Our target is an HPt domain-containing protein from Bordetella. The site we are looking at is mostly helical, a hydrophobic patch bordered by charged side chains, and the binder is an antibody Fv. All the structures and binding changes you will hear about are computed predictions, not observations.

Here is the target: MLLDLQTLAELYPDRAGRCQFLRRAVEILRDDRRDLRRALAGRACARAGDLAHRIQGSVAFLTGQPEQAASLLQPLARAIKQGLPPGSQQVQDIAQAHLLALESTIEKTIGELEP

And here is the starting Fv: VH: QVQLVQSGAEVKKPGSSVKVSCKASGGSLSKFGVGWVRQAPGQGLEWVGSVNPFFDTTNYARKFQGRVTITADKSSNIAYMELTSLRFEDTAVYYCAREAFFFPRGDRGYVWMLDAVWGQGTTVTVSS VL: QSALTQPPSASGSPGQSVTISCTGTYNDIGGYDLVSWYQQHAGKVPKLMIFEVSNRPSGVPDRFSGSKSGNTASLTVSGLQAEDEADYYCSSVDVSKDVTVFGGGTKLTVL

Predicted structure:
């Protein structure tokens, strides 16, 4: 997934401010992803659902593609509502992998913005 | 840079309606929200509600629920606030302001909050 | 009635420091870093001075600072100048209701 660099430049025209926003974004996304993994492992479905919904909003804004964010997170949200049936691990693993990739993309972009 | 320019002053009778516009330039309304804040003469700032065109959501202060409609037209880059059944106490300056996406510290992922970008204000006077 | 409580007035002499308080609850101040401070001169549009408790937007002098302790946020204006005479509003988001809230405002007088 790619960042919506145009929107970020419009909202944060100063490079230092844009870099600070991205540092917070990767920190929050990483914490939420780890919390989601823990909630899923503990079968805390109410917490996991709240986290999945929150992550979907973060991904939607960062990428500028809310439909793509929904395609990633809605299968997981459905599995959570169903009480994490057998076979739901694949949906969890797909979400985890894409979120890790987005975190890497954010870190790369921060490196490109720093002098 | 994003700028918000509002429609001109309005004089309205009690029981009528007003629709204030807020045109964005220098940025796409599809990428940020618009909040509406009013200030009666000699009084403080009061949040009325907001529209988030990115998520297609609206939110209103309970005081205005049922009398206010806040919308956004992405194609024209204009947000609107319509307030109906006007009363004398609705006399105020009505501001639009950008709601931007934040990643705050604390146990919350993200939030949409009013930021530095405000329109110039629209005076609405309710008089018989 | 305001969701956030501010003193109605504050004052100081040029060069001094003044602190304006803003008290709310866990859901709007204590639990999250969502507090903003606005300066408004008479007849003017509010100007964002502080966001996320302590961050200054570009162009705001560093003599304006923000902090919080528990459910109380504070705006401190150091090196007080005549142009600092204005109304000051705190604002936050009440996360339990997902609504924006304002304090009642503080009129700062420079003596």
């Amino acid at each position: 997934m790619l960042l919506d660099l145009q929107t970020l430049a419009e909202l944060y025209p100063d490079r230092a401010g844009r870099c600070q926003f991205l540092r917070r974004a990767v920190e929050i996304l990483r914490d939420d992803r780890r919390d989601l993994r823990r909630a899923l492992a503990g079968r805390a479905c109410a917490r996991a659902g709240d986290l999945a919904h929150r992550i979907q909003g973060s991904v939607a804004f960062l990428t500028g593609q809310p439909e793509q964010a929904a395609s990633l997170l809605q299968p997981l949200a459905r599995a959570i509502k169903q009480g994490l049936p057998p076979g739901s691990q694949q949906v969890q693993d797909i979400a985890q992998a894409h979120l890790l990739a987005l975190e890497s993309t954010i870190e790369k972009t921060i490196g490109e913005l720093e002098p | 840079q994003v700028q918000l320019v509002q429609s001109g002053a309005e004089v309205k009778k009690p029981g009528s309606s007003v629709k204030v516009s807020c045109k964005a330039s220098g940025g796409s309304l599809s990428k940020f929200g618009v909040g509406w804040v009013r200030q009666a003469p000699g009084q403080g700032l009061e949040w009325v509600g907001s529209v988030n065109p990115f998520f297609d959501t609206t939110n209103y202060a309970r005081k205005f629920q049922g009398r206010v409609t806040i919308t956004a037209d992405k194609s024209s880059n204009i947000a609107y606030m319509e307030l109906t059944s006007l009363r004398f106490e609705d006399t105020a300056v009505y501001y639009c302001a950008r709601e931007a996406f934040f990643f705050p510290r604390g146990d919350r992922g993200y939030v949409w909050m009013l930021d530095a970008v405000w329109g110039q204000g629209t005076t609405v006077t309710v008089s018989s | 009635q305001s969701a956030l409580t501010q003193p109605p007035s504050a004052s100081g002499s040029p060069g001094q420091s003044v602190t304006i308080s803003c008290t709310g609850t866990y859901n709007d101040i204590g639990g999250y870093d969502l507090v903003s401070w606005y300066q408004q001169h008479a007849g003017k549009v509010p100007k964002l001075m502080i966001f996320e408790v302590s961050n200054r937007p570009s162009g705001v002098p560093d003599r304006f600072s923000g902090s919080k302790s528990g459910n109380t946020a504070s705006l401190t204006v150091s090196g007080l100048q005549a142009e600092d005479e204005a109304d000051y509003y705190c604002s936050s988001v009440d996360v339990s209701k997902d609504v924006t809230v304002f304090g009642g405002g503080t009129k700062l007088t420079v003596l």

Numbering runs sequentially along each chain. Binder residues carry VH or VL, and unlabelled residues are the target's. CDR-H3 sits among Leu11, Tyr12, Phe21, Ile28 and Phe61 and along the helix running from Arg54 to Leu62, with CDR-H1 and CDR-H2 alongside. Each mutant is built on the baseline, meaning the best design so far.

We begin with VH K31Y/F103Q plus VL E52D, where predicted affinity falls far below the baseline. VH Lys31 had a salt bridge to Asp4, VH Phe103 lay against Phe21, Arg24, Ala25, Ile28, Ser58 and Leu62, and VL Glu52 had no steady contact. The mutant finds no reliable pose. Losing the charge could hurt, as could putting an amide in a largely nonpolar pocket.

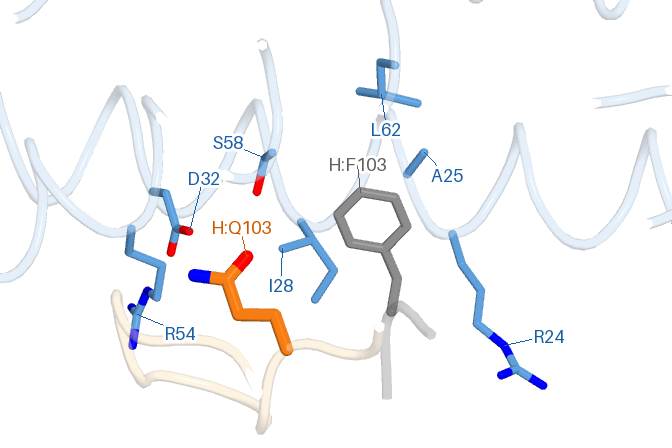
VH F103Q overlaid on the baseline pose near Arg24, Ile28 and Leu62, with the old side chain gray, the new one orange and target residues blue. Dashes in these pictures mark polar contacts in a single prediction; the text goes by what most predictions agree on, which may be fewer bonds.

For VH Y110W, the model expects binding to drop sharply. The tyrosine rests on Arg54, Gly57 and Ser58, and with tryptophan the complex cannot be placed with confidence. Glycine lets a ring lie close to a helix, and I suspect the larger indole does not fit there.

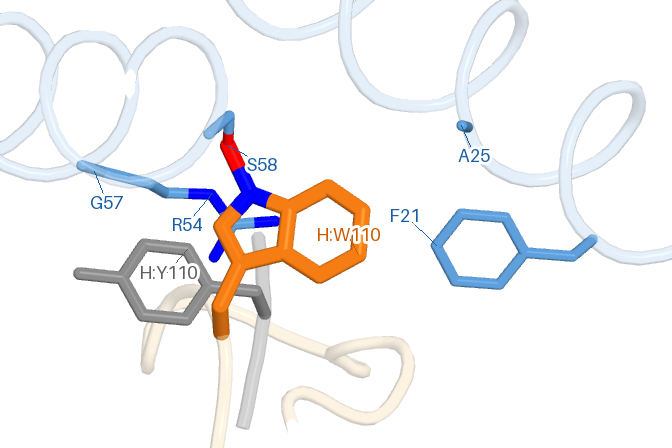
VH Y110W beside Arg54, Gly57 and Ser58.

VH R108M/Y110N with VL E52G performs far worse than the baseline in the prediction. VH Asn110 hydrogen-bonds to the Arg54 backbone and still meets Gly57, but loses Ser58, while VH Phe101 loses Phe21. VH Met108 only brushes Arg54, and VL 52 still makes no steady contact. The new bond apparently cannot repay the lost packing.

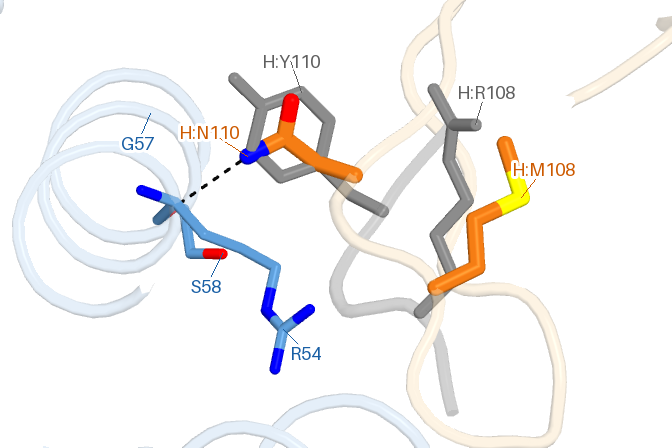
VH R108M/Y110N near Arg54, Gly57 and Ser58.

With VH F54L/G109S/Y110L in place, the Fv is expected to bind much more weakly, and no dependable pose emerges. VH Phe54 had covered Ala60, Phe61 and Gly64, while VH Gly109 grazed Ile28, Asp32 and Arg54. Leucine may be a poor substitute for the flat rings at VH 54 and 110, though we cannot separate the three effects.

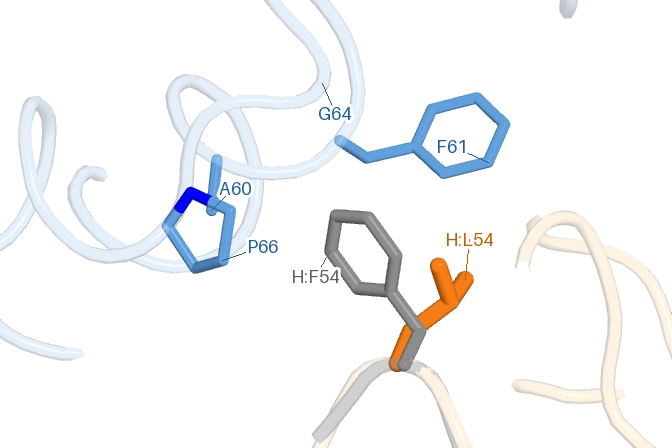
VH F54L overlaid on the baseline pose, with Ala60, Phe61, Gly64 and Pro66.

The VH G27R/F103I/Y110K mutant, set against the baseline, is a far weaker predicted binder, again without a settled pose. VH Gly27 only skimmed Glu10. The other substitutions each remove a well-packed ring, and one brings a positive charge near Arg54, so they are my likelier suspects.

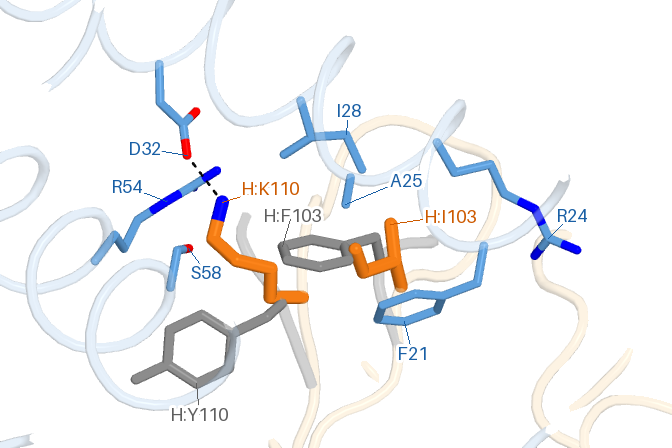
VH F103I/Y110K with Phe21, Ile28, Arg54 and Ser58.

In silico, VH F101L/R105N/A116G should raise affinity, and it becomes our baseline. VH Leu101 keeps the phenylalanine's packing on Phe21 and Phe61 and its backbone hydrogen bond to Tyr12. VH Asn105 now brushes Arg24, and VH 116 stays out of contact. Elsewhere, VH Phe32 gains packing on Leu11, and VH Arg98 bonds to the Leu11 backbone. Perhaps the loop seats better, but no single substitution can take the credit.

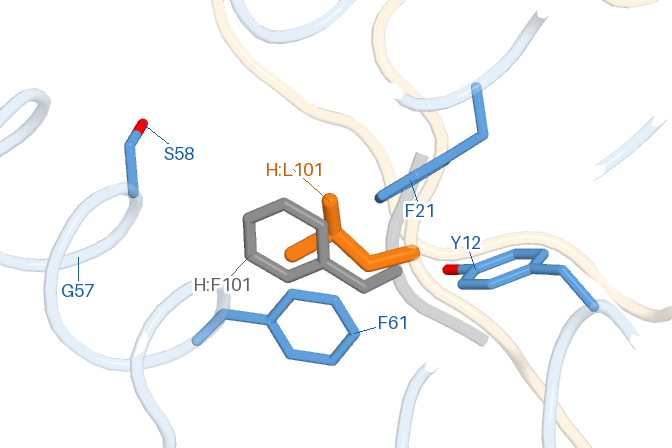
VH F101L among Tyr12, Phe21 and Phe61.

Next comes VH L101F/P104R/G106A, and predicted affinity decreases. The pose shifts, and the restored VH Phe101 meets Ser58 and Phe61 but not Tyr12 or Phe21. VH Arg104 merely grazes Arg24, and VH Ala106 leaves Ile28. The recent Leu11 contacts go, despite gains such as VH Phe54 on Pro66. Since phenylalanine reached Tyr12 and Phe21 in the starting design, its altered neighbours may be responsible.

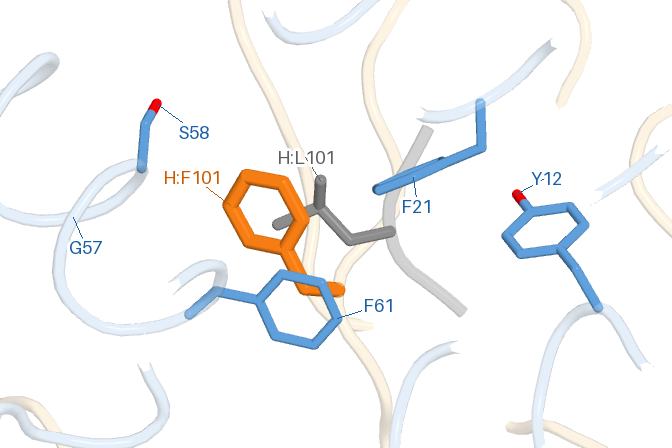
VH L101F with Tyr12, Phe21, Ser58 and Phe61.

For VH F103L/N105L/G106F, the model expects a steep fall in binding and offers no trustworthy pose. VH Asn105 and VH Gly106 had only light contact with Arg24 and Ile28, respectively. Leucine may underfill the pocket at VH 103, or replacing the glycine may strain the loop.

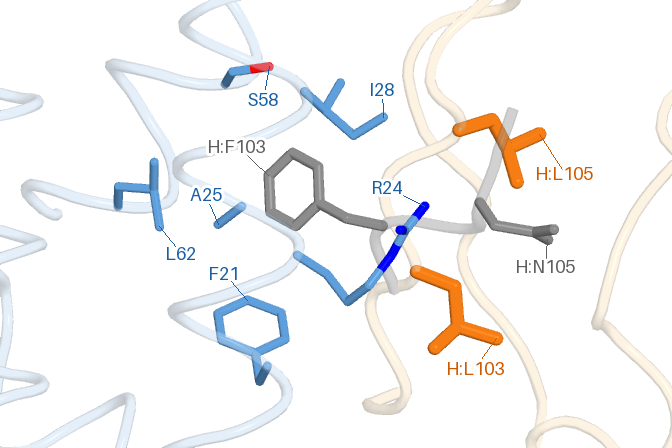
VH F103L/N105L overlaid on the baseline pose, with Phe21, Arg24, Ile28 and Leu62.

Against the target, VH L101P/N105R/G106T is predicted to do far worse than the baseline. VH Pro101 keeps Phe61 but loses Phe21 and the Tyr12 hydrogen bond. VH Arg105 has no steady partner, and VH Thr106 just reaches Arg54. As the pose shifts, VH Phe103 slips off Ser58 and Leu62. Proline restricts the backbone and lacks an amide hydrogen, which could account for this.

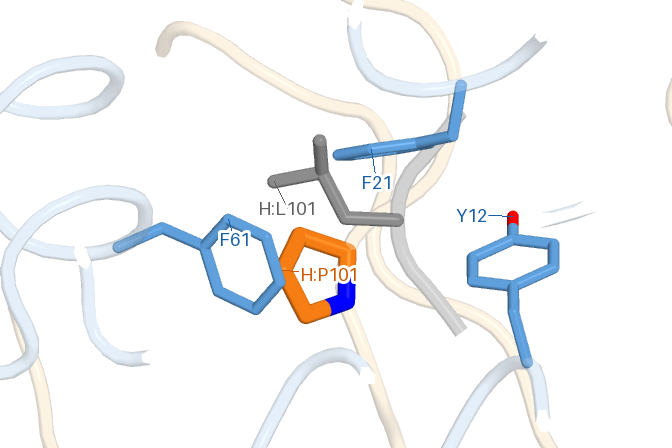
VH L101P with Tyr12, Phe21 and Phe61.

With VH R98L/F103Y/N105F, the modelled Fv binds much less well, and its position becomes uncertain. Leucine cannot supply the side-chain hydrogen bond that VH Arg98 made to the Leu11 backbone. Tyrosine may bury a hydroxyl in the VH 103 pocket, and VH Phe105 adds bulk near Arg24. Any of these could contribute.

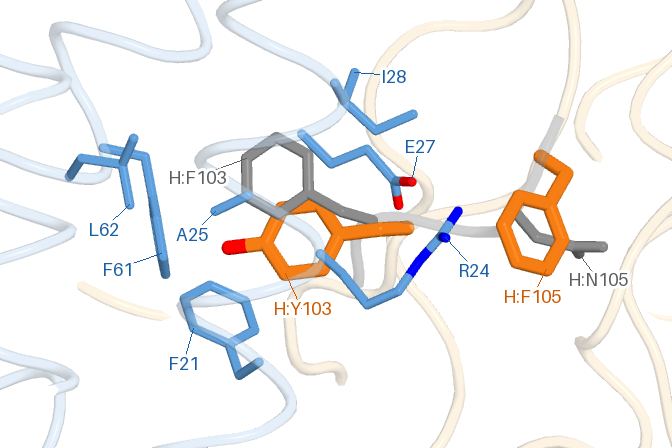
VH F103Y/N105F overlaid on the baseline pose, with Phe21, Arg24, Ile28 and Leu62.

VH K31M, set against the baseline, is a much weaker predicted binder, with no convincing pose. The lysine paired with Asp4 and leaned on Thr7. Methionine has a similar reach but no charge, so this lone substitution suggests that the salt bridge matters.

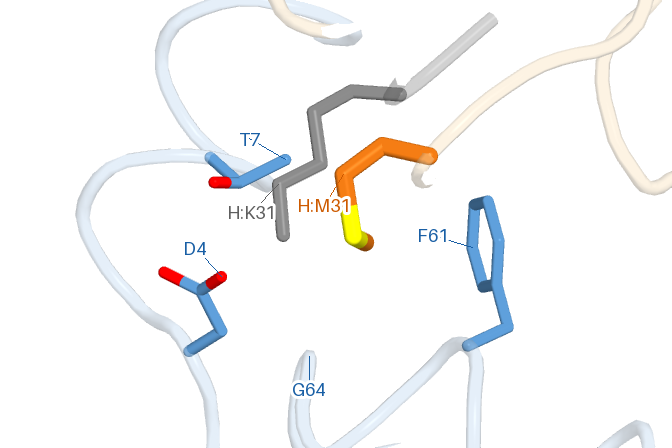
VH K31M near Asp4, Thr7, Phe61 and Gly64.

In silico, VH P104V should raise affinity, and we carry it forward. The proline grazed Arg24 and Ile28, and the valine grazes only Ile28. The contacts don't explain the gain, though valine might let the backbone beside VH Phe103 relax.

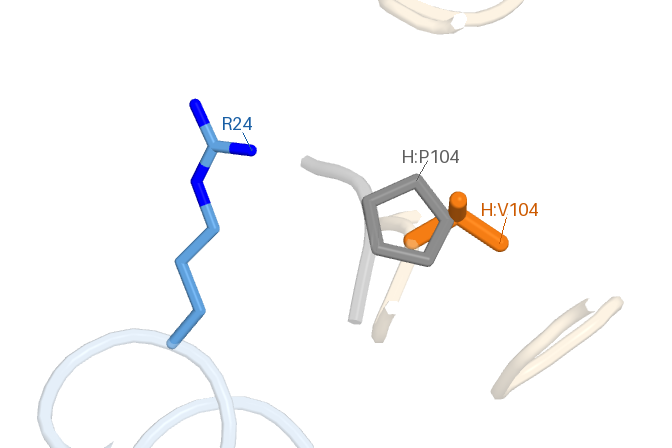
VH P104V beside Arg24.

With VH R108G, predicted affinity roughly matches the baseline, which we keep. Arginine and glycine both make only glancing contact with Arg54, so the long side chain seems to contribute little.

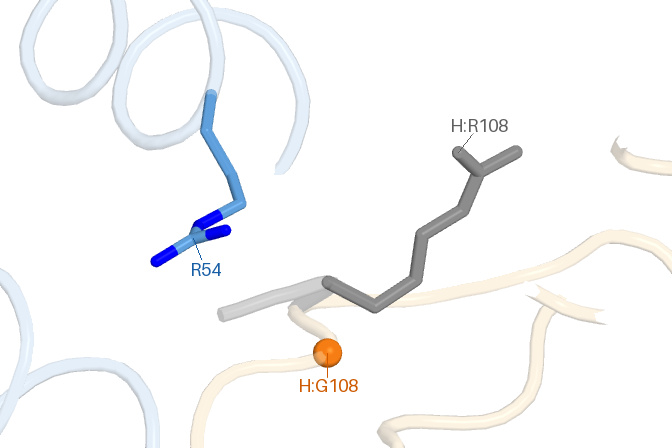
VH R108G beside Arg54.

For VH A100F/R108K/M113A, the model expects binding to rise, and this becomes the baseline. VH Ala100 packed on Tyr12, whereas the phenylalanine reaches Thr7, Leu8, Leu11, Phe21 and Phe61. VH Lys108 forms a backbone hydrogen bond to Arg54, and VH 113 remains out of contact. VH Phe54 gains Gly57 and Pro66, while VH Phe55 loses Gly57 and VH Phe32 loses Leu11. Filling a hydrophobic hollow is an appealing explanation, but the ring is never tested alone.

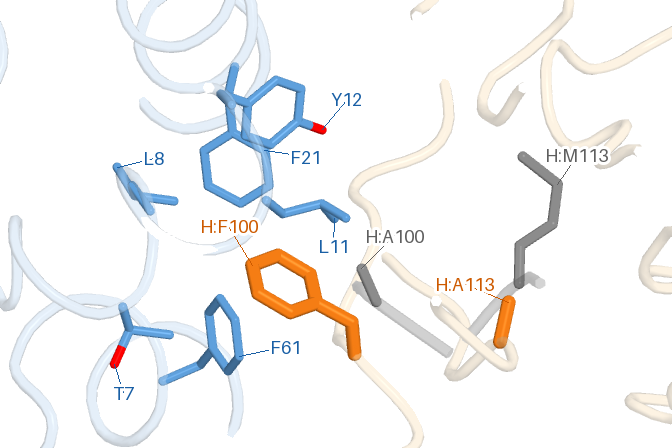
VH A100F/M113A, with Thr7, Leu8, Leu11, Tyr12, Phe21 and Phe61.

VH F55L/F103D with VL R56I performs far worse in the prediction and yields no reliable pose. VH Phe55 had rested on His53 and Gln56, and VL Arg56 lightly met Pro13. Burying aspartate at VH 103 among Phe21, Ile28 and Leu62 is probably costly, even with Arg24 nearby.

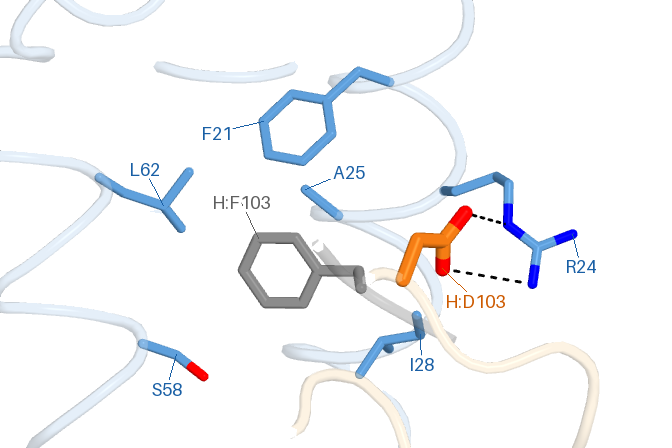
VH F103D among Phe21, Arg24, Ile28 and Leu62.

Our best design therefore carries VH A100F/F101L/P104V/R105N/R108K/M113A/A116G. It is predicted to bind far better than the start, with a confidently modelled interface.

Here is its sequence: VH: QVQLVQSGAEVKKPGSSVKVSCKASGGSLSKFGVGWVRQAPGQGLEWVGSVNPFFDTTNYARKFQGRVTITADKSSNIAYMELTSLRFEDTAVYYCAREFLFFVNGDKGYVWALDGVWGQGTTVTVSS VL: QSALTQPPSASGSPGQSVTISCTGTYNDIGGYDLVSWYQQHAGKVPKLMIFEVSNRPSGVPDRFSGSKSGNTASLTVSGLQAEDEADYYCSSVDVSKDVTVFGGGTKLTVL

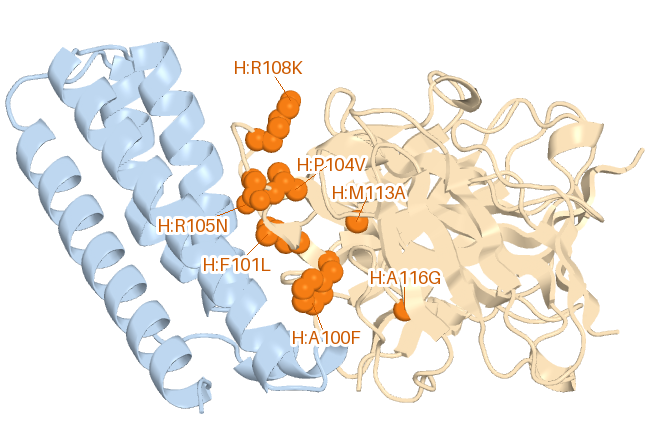
The final complex, with the target pale blue, the binder pale orange and side chains that differ from the start as orange spheres.

So what does this target want? The predictions favor a hydrophobic centre, with VH Phe100 against Leu8, Leu11, Phe21 and Phe61, VH Phe103 among Phe21, Ile28 and Leu62, and VH Leu101, Phe54 and Trp112 around Phe61. They favor tyrosine at VH 110 over Arg54 and Gly57, and lysine at VH 31 opposite Asp4. Around the rim of the final model, VH Arg98 pairs with Glu10, VL Glu52 engages Tyr12 and Arg24, and the backbones of VH 107 and 108 bond to Arg54.

There seems to be room to vary the side chain at VH 108, and valine is preferred to proline at VH 104. The predictions argue against removing the charge at VH 31 or enlarging the ring at VH 110. They also counsel against proline at VH 101 and against replacing VH Phe103 or VH Gly106, though those warnings come only from mutants carrying several substitutions.